The binder covers a continuous patch on the transcription antitermination protein NusB, from Betaproteobacteria. Two helices of the target, one around Glu64, Glu68 and Asp72 and one running from Lys140 to Glu145, flank a stretch that starts at Tyr97, Lys100 and Thr101 and turns into a loop at Arg102, Val103 and Asp104. The patch is mostly charged, with small greasy spots between the charges.

Target sequence: MVNIYSMKKINSRRKSRELVMKSIYRGIMNTFDYAGIKKDIQDDPDYCRCDEEFYNSFIDGIKESYQEIIEDLNNFMDKKKEELNPIELSILVVAYYELKTRVDIPFKVSINEALEITKNFGGQESFKFVNGSLDKVAKKYRALEIN

The binder is an 80-residue helical minibinder, and it meets the patch with its helix 2 and helix 4.

Starting sequence: GESLADKIVKAAAGMSYDELTILIVALGRLAIKSKDFEGFYKLGERIAKAIKDPEIRKKFIKFFAKIAKNVKKVEEKANQ

In silico complex, binder last:
Amino acid sequence: MVNIYSMKKINSRRKSRELVMKSIYRGIMNTFDYAGIKKDIQDDPDYCRCDEEFYNSFIDGIKESYQEIIEDLNNFMDKKKEELNPIELSILVVAYYELKTRVDIPFKVSINEALEITKNFGGQESFKFVNGSLDKVAKKYRALEIN
Amino acid sequence: GESLADKIVKAAAGMSYDELTILIVALGRLAIKSKDFEGFYKLGERIAKAIKDPEIRKKFIKFFAKIAKNVKKVEEKANQ
């Protein structure tokens, strides 16, 4: 039986992933001022319910490897550059980072959480695109879990 | 004879950074499934020392540290 403290941790990490996505979206649409992004996100109504360490570890790690992430993501997306949706890209950046680095999190959890964000913030067709892209990412980095 | 760990380290010495990231993620996941955490840390350190290209070695050391930190979280939870 999953206890109440385990459910609170799951929910706080879900909020953290959403906040990371919003932070990356802000960077894509404006400028990647990570210090300003991290300061501004503290004003989000959901910030008090997030896991701050989880949020900060994702933001800091994405900052360190952003160009590598974008470059590699091009290998997994079926969309052309002119069809790029910044929300979908933000979701993919967060989920890619999680799949590649958070070996402590099962890949099905990571994909499910990304799809939940997609349902809340993406368009009707976003689910299929994000799901297809992340399946390819998981096949590259989580092959042992799949086979 | 040569152990599986020895073979992995030998093969890793000439790998690209992309190949090394795939390798160390796979090893981290295997360590979690098998609960052989110390074997993972030691093997990762051996791989880092075997990488011949200094720029690849520097990048790998940073990435391995991140993977190892996340493996360590599982080990610490298992010990509680």

On helix 2, the binder's Asp18 forms a salt bridge with the target's Lys140, Ile22 packs against Lys140 and Tyr141, and Arg29 pairs with Glu145 while its side chain hydrogen-bonds to the backbone of Val103. On helix 4, Phe63 lies on Lys100, Ile67 on Thr101 and Val103, and Val74 on Asp104. Structures and binding outcomes here are all computed, none measured, so whether any of these designs really binds is unknown. The parent sequence is the best design so far, and each step changes it.

## Step 1: positions 25, 63 and 66

The changes are Val25 to Leu on helix 2, and Phe63 to His and Lys66 to Leu on helix 4. The new sequence is predicted to bind more tightly and becomes the parent sequence. Val25 makes only slight contact with the target, while Leu25 packs on Lys100 and Tyr141. Phe63 packs on Lys100; His63 instead hydrogen-bonds to that residue's backbone. Lys66 gives up a hydrogen bond to Tyr97, and Leu66 keeps the packing on Thr101. A likely reason is better greasy cover from the two leucines, but the three changes are not separated.

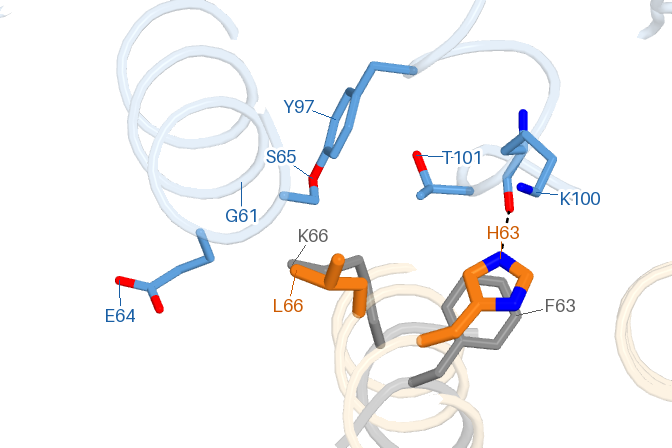
Phe63 to His and Lys66 to Leu beside the target's Lys100 and Thr101, with old side chains in gray, new ones in orange and target residues in blue. Dashes in these pictures mark polar contacts in a single prediction; some don't hold up in repeat predictions, and the text doesn't count them.

## Step 2: positions 29 and 59

Here Arg29 becomes Ile and Lys59 becomes Tyr. Computed binding goes down sharply, and the parent sequence stays. In the parent, Arg29 holds Glu145 by a salt bridge and the backbone of Val103 by a hydrogen bond, though it also sits near the like-charged Arg142. Lys59 is at the edge, just within reach of Glu68. The model gives no reliable placement for the variant, so its new contacts can't be read. Isoleucine has no polar group to offer Glu145, which may be part of the loss.

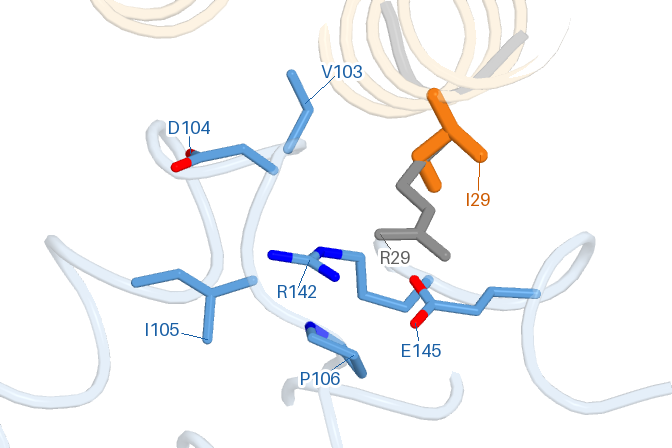
Arg29 to Ile near the target's Val103, Arg142 and Glu145, with the variant laid onto the parent's pose.

## Step 3: positions 25 and 62

Leu25 changes to Ile, and Lys62, on helix 4, changes to Arg. This pair ranks higher than the parent sequence and replaces it. Ile25 keeps the packing on Lys100 and Tyr141 and adds Val103. Lys62 hydrogen-bonds to the backbone of Glu64 and packs on Glu64 and Ser65; Arg62 trades this for a salt bridge with Glu68. Both new side chains plausibly suit their surroundings, one greasy and one acidic, but the step can't say which matters more.

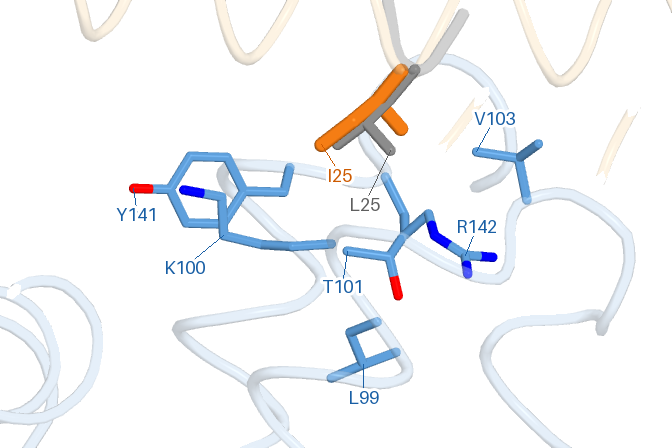
Leu25 to Ile against the target's Lys100, Val103 and Tyr141.

## Step 4: positions 18 and 70

The changes are Asp18 to Lys and Asn70 to Leu. Predicted affinity falls by a large margin, so the parent sequence is kept. Asp18 pairs with Lys140, and Asn70 packs on Arg102. In the variant's model the binder sits elsewhere on the target, with Lys18 against Glu125 and Leu70 against Arg26 and Met29. A lysine at 18 would put like charge against Lys140, which may help to push the binder off its original site.

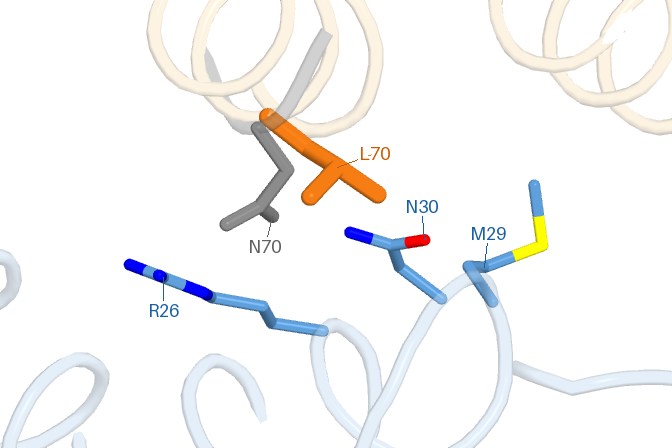
Asn70 to Leu near the target's Arg26 and Met29, with the parent laid onto the variant's pose.

## Step 5: positions 62 and 70

Arg62 becomes Ala and Asn70 becomes Glu. The variant is predicted to bind much more weakly, and the parent sequence carries on. Again the modelled binder moves to a different place. Ala62 just grazes Asn120 and Phe121, and Glu70 forms a salt bridge with Arg26 and a hydrogen bond to Asn30. Alanine can't replace the charge that Arg62 offers Glu68, a plausible part of the loss, though Glu70 changes at the same time.

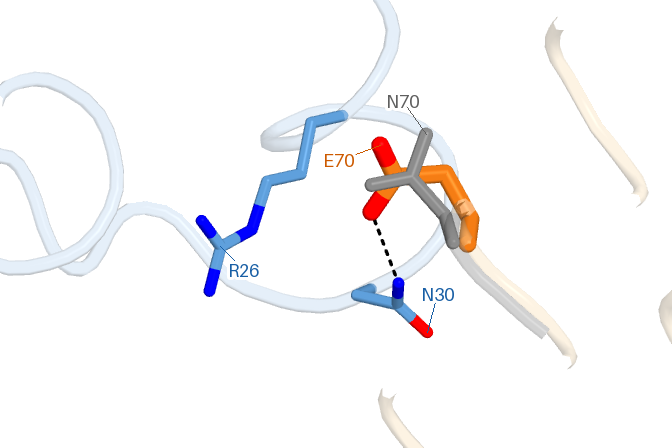
Asn70 to Glu near the target's Arg26 and Asn30, with the parent laid onto the variant's pose.

## Step 6: positions 29 and 66

Arg29 is changed to Met and Leu66 to Gly. Computed binding drops far below that of the parent sequence, which remains. Met29 still packs on Val103, Arg142 and Glu145, but the salt bridge and the backbone hydrogen bond are gone. Leu66 packs on Thr101, whereas Gly66 has no side chain and makes no lasting contact. Either loss could weigh on the result, since methionine is uncharged and glycine leaves a bare spot.

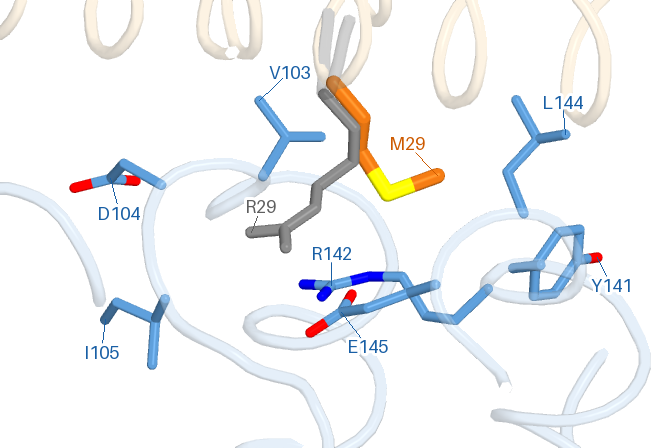
Arg29 to Met near the target's Val103, Arg142 and Glu145.

## Step 7: positions 5 and 25

This step pairs Ala5 to Asp, on helix 1, with Ile25 to Thr. The result ranks much lower, and the parent sequence is unchanged. Position 5 touches nothing on the target before or after. Ile25 packs on Lys100, Val103 and Tyr141, and Thr25 keeps only Val103. The smaller, more polar threonine is the likelier cause, although a harmful effect of Asp5 within the binder can't be excluded.

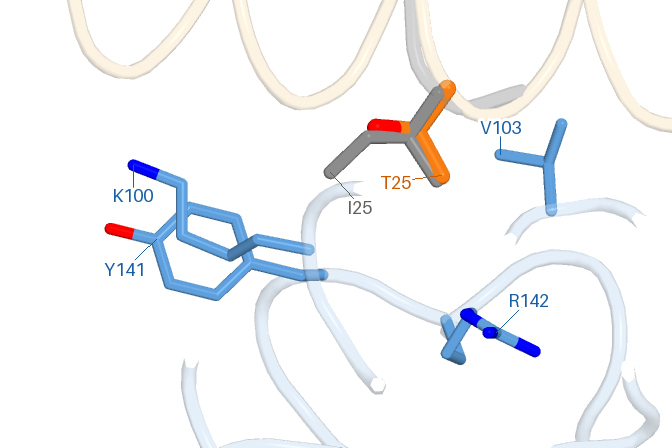
Ile25 to Thr near the target's Lys100, Val103 and Tyr141.

## Step 8: positions 25 and 26

Ile25 becomes Phe, and its neighbor Ala26 becomes Val. Predicted affinity falls, and the parent sequence holds. Phe25 reaches more of the target, packing on Lys100, Thr101, Arg102, Val103 and Arg142, but loses Tyr141. Val26 stays on Leu144 as Ala26 does. Elsewhere, Thr21 loses Tyr141 and His63 loses its hydrogen bond to the backbone of Lys100. Phenylalanine is perhaps too bulky here and disturbs its neighbors.

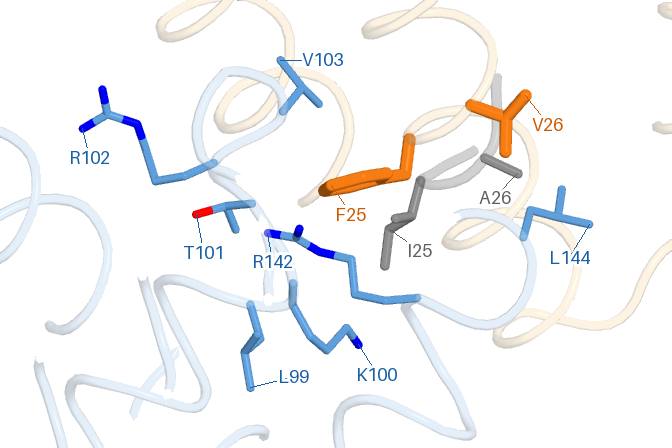
Ile25 to Phe and Ala26 to Val near the target's Lys100, Val103 and Leu144.

## Step 9: positions 22 and 25

Both changes shorten a side chain on helix 2: Ile22 to Val and Ile25 to Val. The variant is predicted to bind more weakly, so the parent sequence stays. Val22 still packs on Lys140 and Tyr141. Val25 keeps Lys100 and Tyr141 but loses Val103, and Asp18 no longer packs on Lys140. The smaller side chains probably cover less of the greasy surface, with the two positions sharing the blame in unknown proportion.

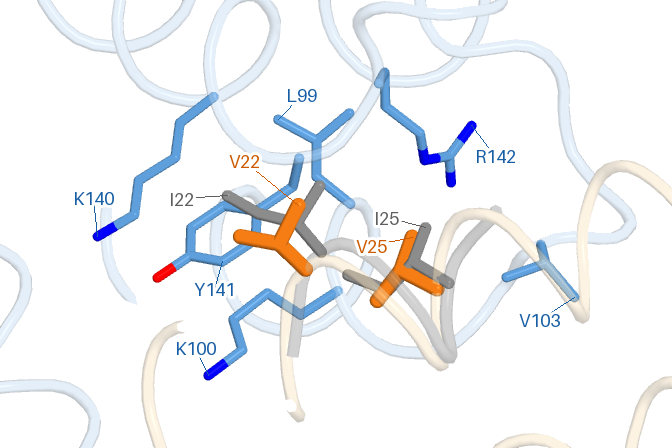
Ile22 to Val and Ile25 to Val near the target's Lys100, Val103, Lys140 and Tyr141.

## Step 10: positions 22, 67 and 73

Ile22 becomes Glu, Ile67 becomes Gln and Lys73 becomes Tyr. Computed binding is about level with the parent sequence, which is kept. The model, however, puts the binder on another part of the target. There Glu22 hydrogen-bonds to Asn85, Gln67 to Tyr25, and Tyr73 to Arg26 and Asp33. Because the site differs, the step says little about what these positions need at the original patch, and the contacts don't explain the even result.

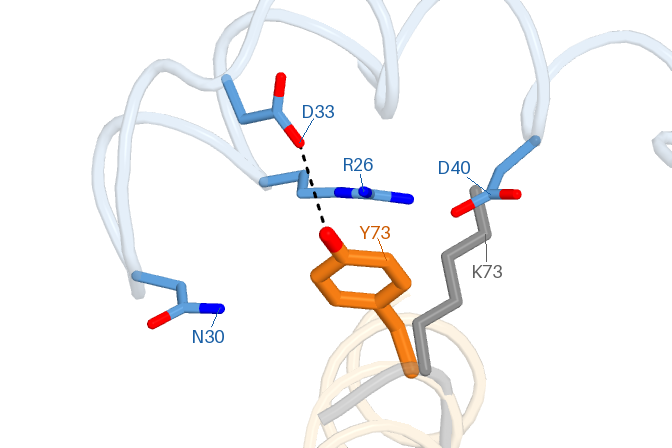
Lys73 to Tyr near the target's Arg26, Asp33 and Asp40, with the parent laid onto the variant's pose.

## Step 11: positions 18, 66 and 70

Asp18 changes to Phe, Leu66 to Ile and Asn70 to Glu. The variant ranks far lower, and the parent sequence continues. In the parent, Asp18 pairs with Lys140, Leu66 packs on Thr101 and Asn70 packs on Arg102. No dependable arrangement is modelled for the variant, so there are no new contacts to compare. Phenylalanine can't form the salt bridge to Lys140, which is one possible reason among three changes.

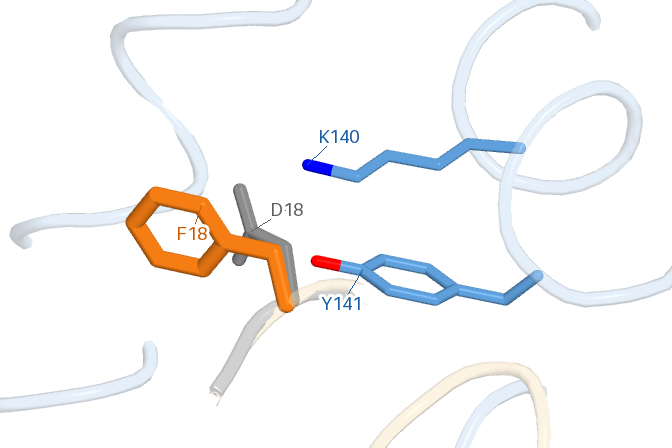
Asp18 to Phe near the target's Lys140 and Tyr141, with the variant laid onto the parent's pose.

## Step 12: positions 7 and 14

The changes are Lys7 to Glu and Gly14 to Asn, both on helix 1. Predicted affinity barely moves, and the parent sequence is retained. Neither position has a steady contact with the target, before or after. Even a reversal of charge at position 7 seems to matter little, presumably because it is too far from the target.

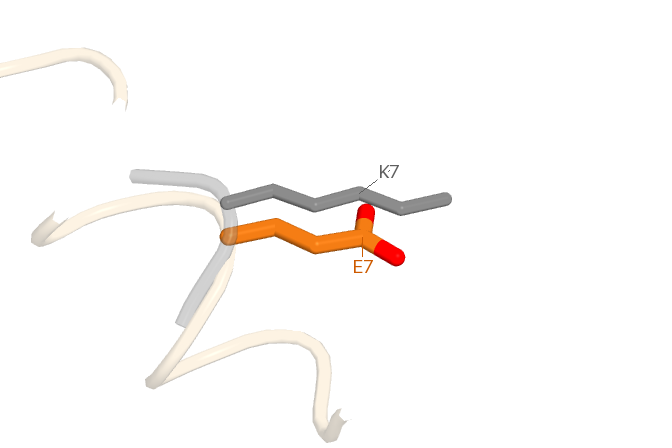
Lys7 to Glu on the binder's helix 1, with no target residue close enough to be drawn.

## Step 13: positions 29 and 74

Arg29 becomes Val, and Val74, near the end of helix 4, becomes Lys. Computed binding goes down by a wide margin; the parent sequence stays. Arg29 has its salt bridge to Glu145 and its hydrogen bond to the backbone of Val103, and Val74 packs on Asp104. The variant has no trustworthy pose. Valine, small and without a polar group, is a poor partner for Glu145, but the part played by Lys74 is unclear.

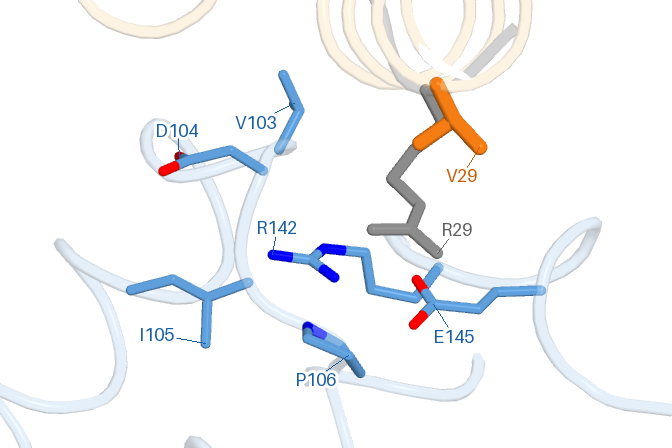
Arg29 to Val near the target's Val103, Arg142 and Glu145, with the variant laid onto the parent's pose.

## Step 14: positions 21, 32 and 70

Thr21 changes to Asp, Ile32 to Phe and Asn70 to Thr. The outcome is much the same as for the parent sequence, which is not replaced. Asp21 keeps its packing on Lys100 and Tyr141 and adds a salt bridge with Lys100. Phe32 stays on Asp104, as Ile32 does. Thr70 packs on Arg102 and Asp104 and hydrogen-bonds to the backbone of Thr101. Meanwhile Tyr17 loses a hydrogen bond to Glu68, and Ile25 loses Val103. Gains and losses may simply offset each other.

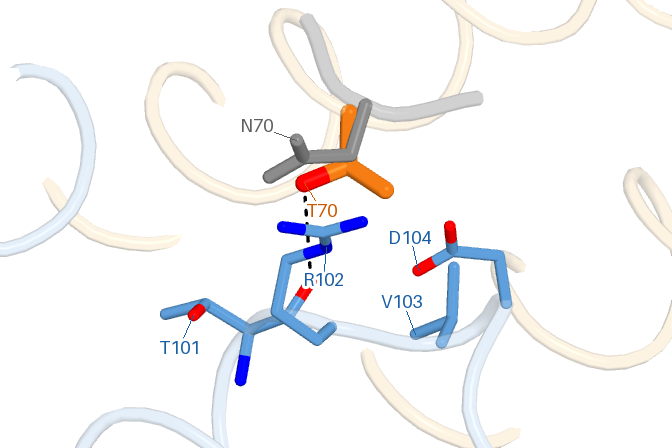
Asn70 to Thr near the target's Thr101, Arg102 and Asp104.

## Step 15: positions 29 and 32

Arg29 becomes Tyr and Ile32 becomes Val. The pair is predicted to bind more tightly and becomes the parent sequence. Tyr29 gives up the salt bridge and the backbone hydrogen bond, and packs on Leu144 and Glu145 instead. Val32 still packs on Asp104, and nearby Leu30 now packs on Leu144. A broad aromatic ring can cover the greasy Leu144 while moving positive charge away from Arg142, a plausible reason for the gain.

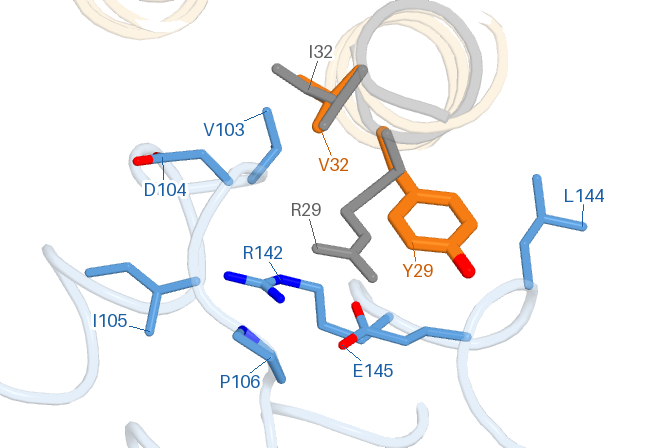
Arg29 to Tyr and Ile32 to Val near the target's Asp104, Leu144 and Glu145.

## Step 16: positions 22, 25 and 30

Three helix 2 residues change: Ile22 to Gln, Ile25 to Leu and Leu30 to Val. The variant ranks lower than the parent sequence, which stays. Gln22 keeps the packing on Lys140 and Tyr141, and Leu25 the packing on Lys100 and Tyr141. Val30 hardly reaches Leu144, on which Leu30 packs. That shorter side chain is the clearest visible loss, but the other two changes may contribute.

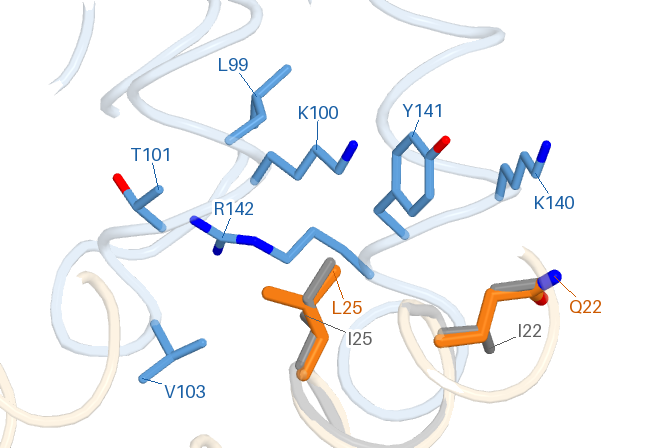
Ile22 to Gln and Ile25 to Leu near the target's Lys100, Lys140 and Tyr141.

## Step 17: positions 14, 29 and 63

The changes are Gly14 to Asn, Tyr29 to Arg and His63 to Phe; the last two restore starting residues. Predicted affinity falls, and the parent sequence is kept. Asn14 touches nothing. Arg29 regains its salt bridge with Glu145 and its hydrogen bond to the backbone of Val103, but sits near Arg142 again. Phe63 packs on Lys100 without His63's hydrogen bond to the backbone. The charge clash at Arg142 may offset what Arg29 regains.

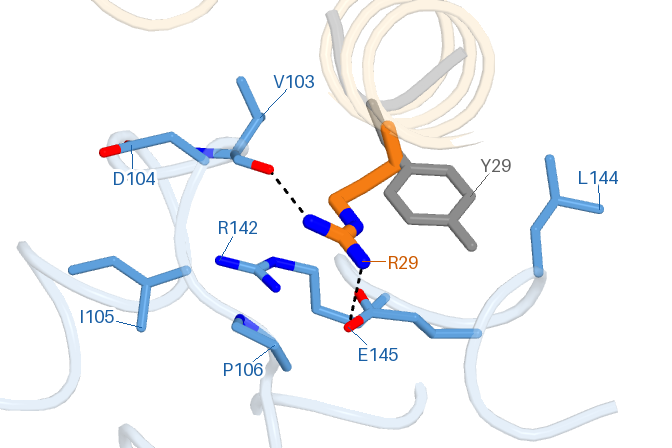
Tyr29 to Arg near the target's Val103, Arg142, Leu144 and Glu145.

## Step 18: positions 17, 26 and 77

Tyr17 becomes Trp, Ala26 becomes Glu and Lys77 becomes Asn. The variant is predicted to bind far more weakly, and the parent sequence remains. Tyr17 hydrogen-bonds to Glu68 and packs on it; Trp17 scarcely meets it. Glu26 packs on Leu144, where a charged group is a poor match and may be costly. Asn77 removes the like charge that Lys77 holds near Lys9 and Arg13, yet any benefit is outweighed.

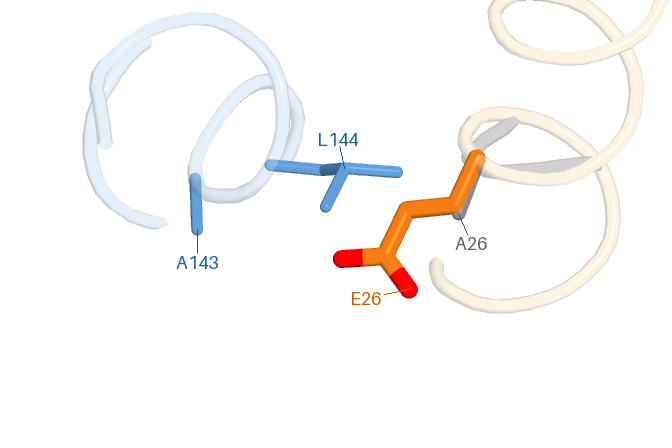
Ala26 to Glu near the target's Ala143 and Leu144.

## Step 19: positions 21 and 32

Thr21 changes to Ser and Val32 to Ile. Computed binding stays about where it is, so the parent sequence is not replaced. Ser21 has only slight contact with Lys100 and Tyr141, while Thr21 packs on Tyr141. Ile32 keeps Asp104 and adds Val103. A small loss from the shorter serine may cancel a small gain from the larger isoleucine.

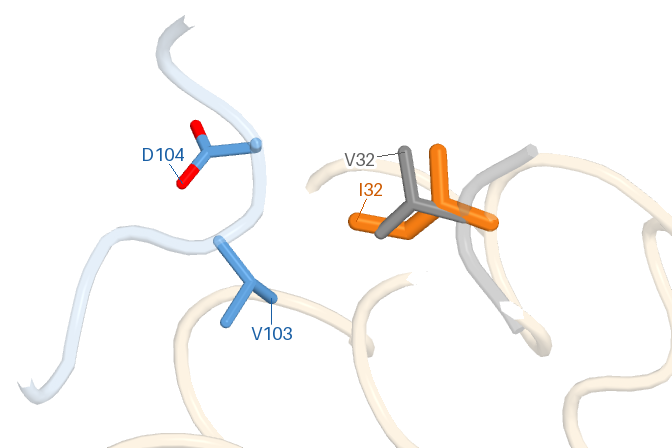
Val32 to Ile near the target's Val103 and Asp104.

## The final sequence

The best design is the parent sequence set in step 15. It differs from the start by Val25 to Ile, Arg29 to Tyr, Ile32 to Val, Lys62 to Arg, Phe63 to His and Lys66 to Leu, and it ranks far higher than the start.

Final sequence: GESLADKIVKAAAGMSYDELTILIIALGYLAVKSKDFEGFYKLGERIAKAIKDPEIRKKFIRHFALIAKNVKKVEEKANQ

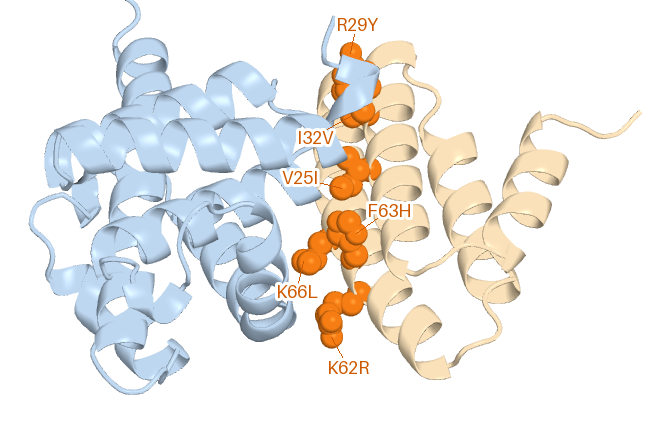
The whole final complex, with the target in pale blue, the binder in pale orange and the side chains that differ from the start as orange spheres.

## What this target wants from a binder

The predictions favor a greasy strip along helix 2, with charged or polar residues around it. Position 25 is the best explored: isoleucine is preferred, while threonine, valine, phenylalanine and leucine all appear in variants that rank lower than an isoleucine parent, always alongside other changes. It should be greasy and mid-sized to cover Lys100 and Tyr141. Isoleucine also looks sound at 22, and leucine at 30 for Leu144.

Position 29 faces Leu144, Glu145 and Arg142. Tyrosine is favored, arginine is workable, and isoleucine, methionine and valine all come with large predicted losses. At 18, the predictions favor keeping aspartate for Lys140, since lysine and phenylalanine both accompany large drops. Positions 21 and 32 look tolerant.

On helix 4, arginine at 62 suits the acidic Glu68, histidine at 63 can hold the backbone of Lys100, and leucine at 66 covers Thr101. At 70, asparagine or threonine seems acceptable beside Arg102, while leucine and glutamate appear only in variants that fall far. These helix 4 lessons are less certain, as none of the changes is tested alone.

What to avoid, then, is positive charge facing Lys140, a charged residue on Leu144, and small or polar side chains at position 25. Changes on helix 1, away from the target, offer little to gain.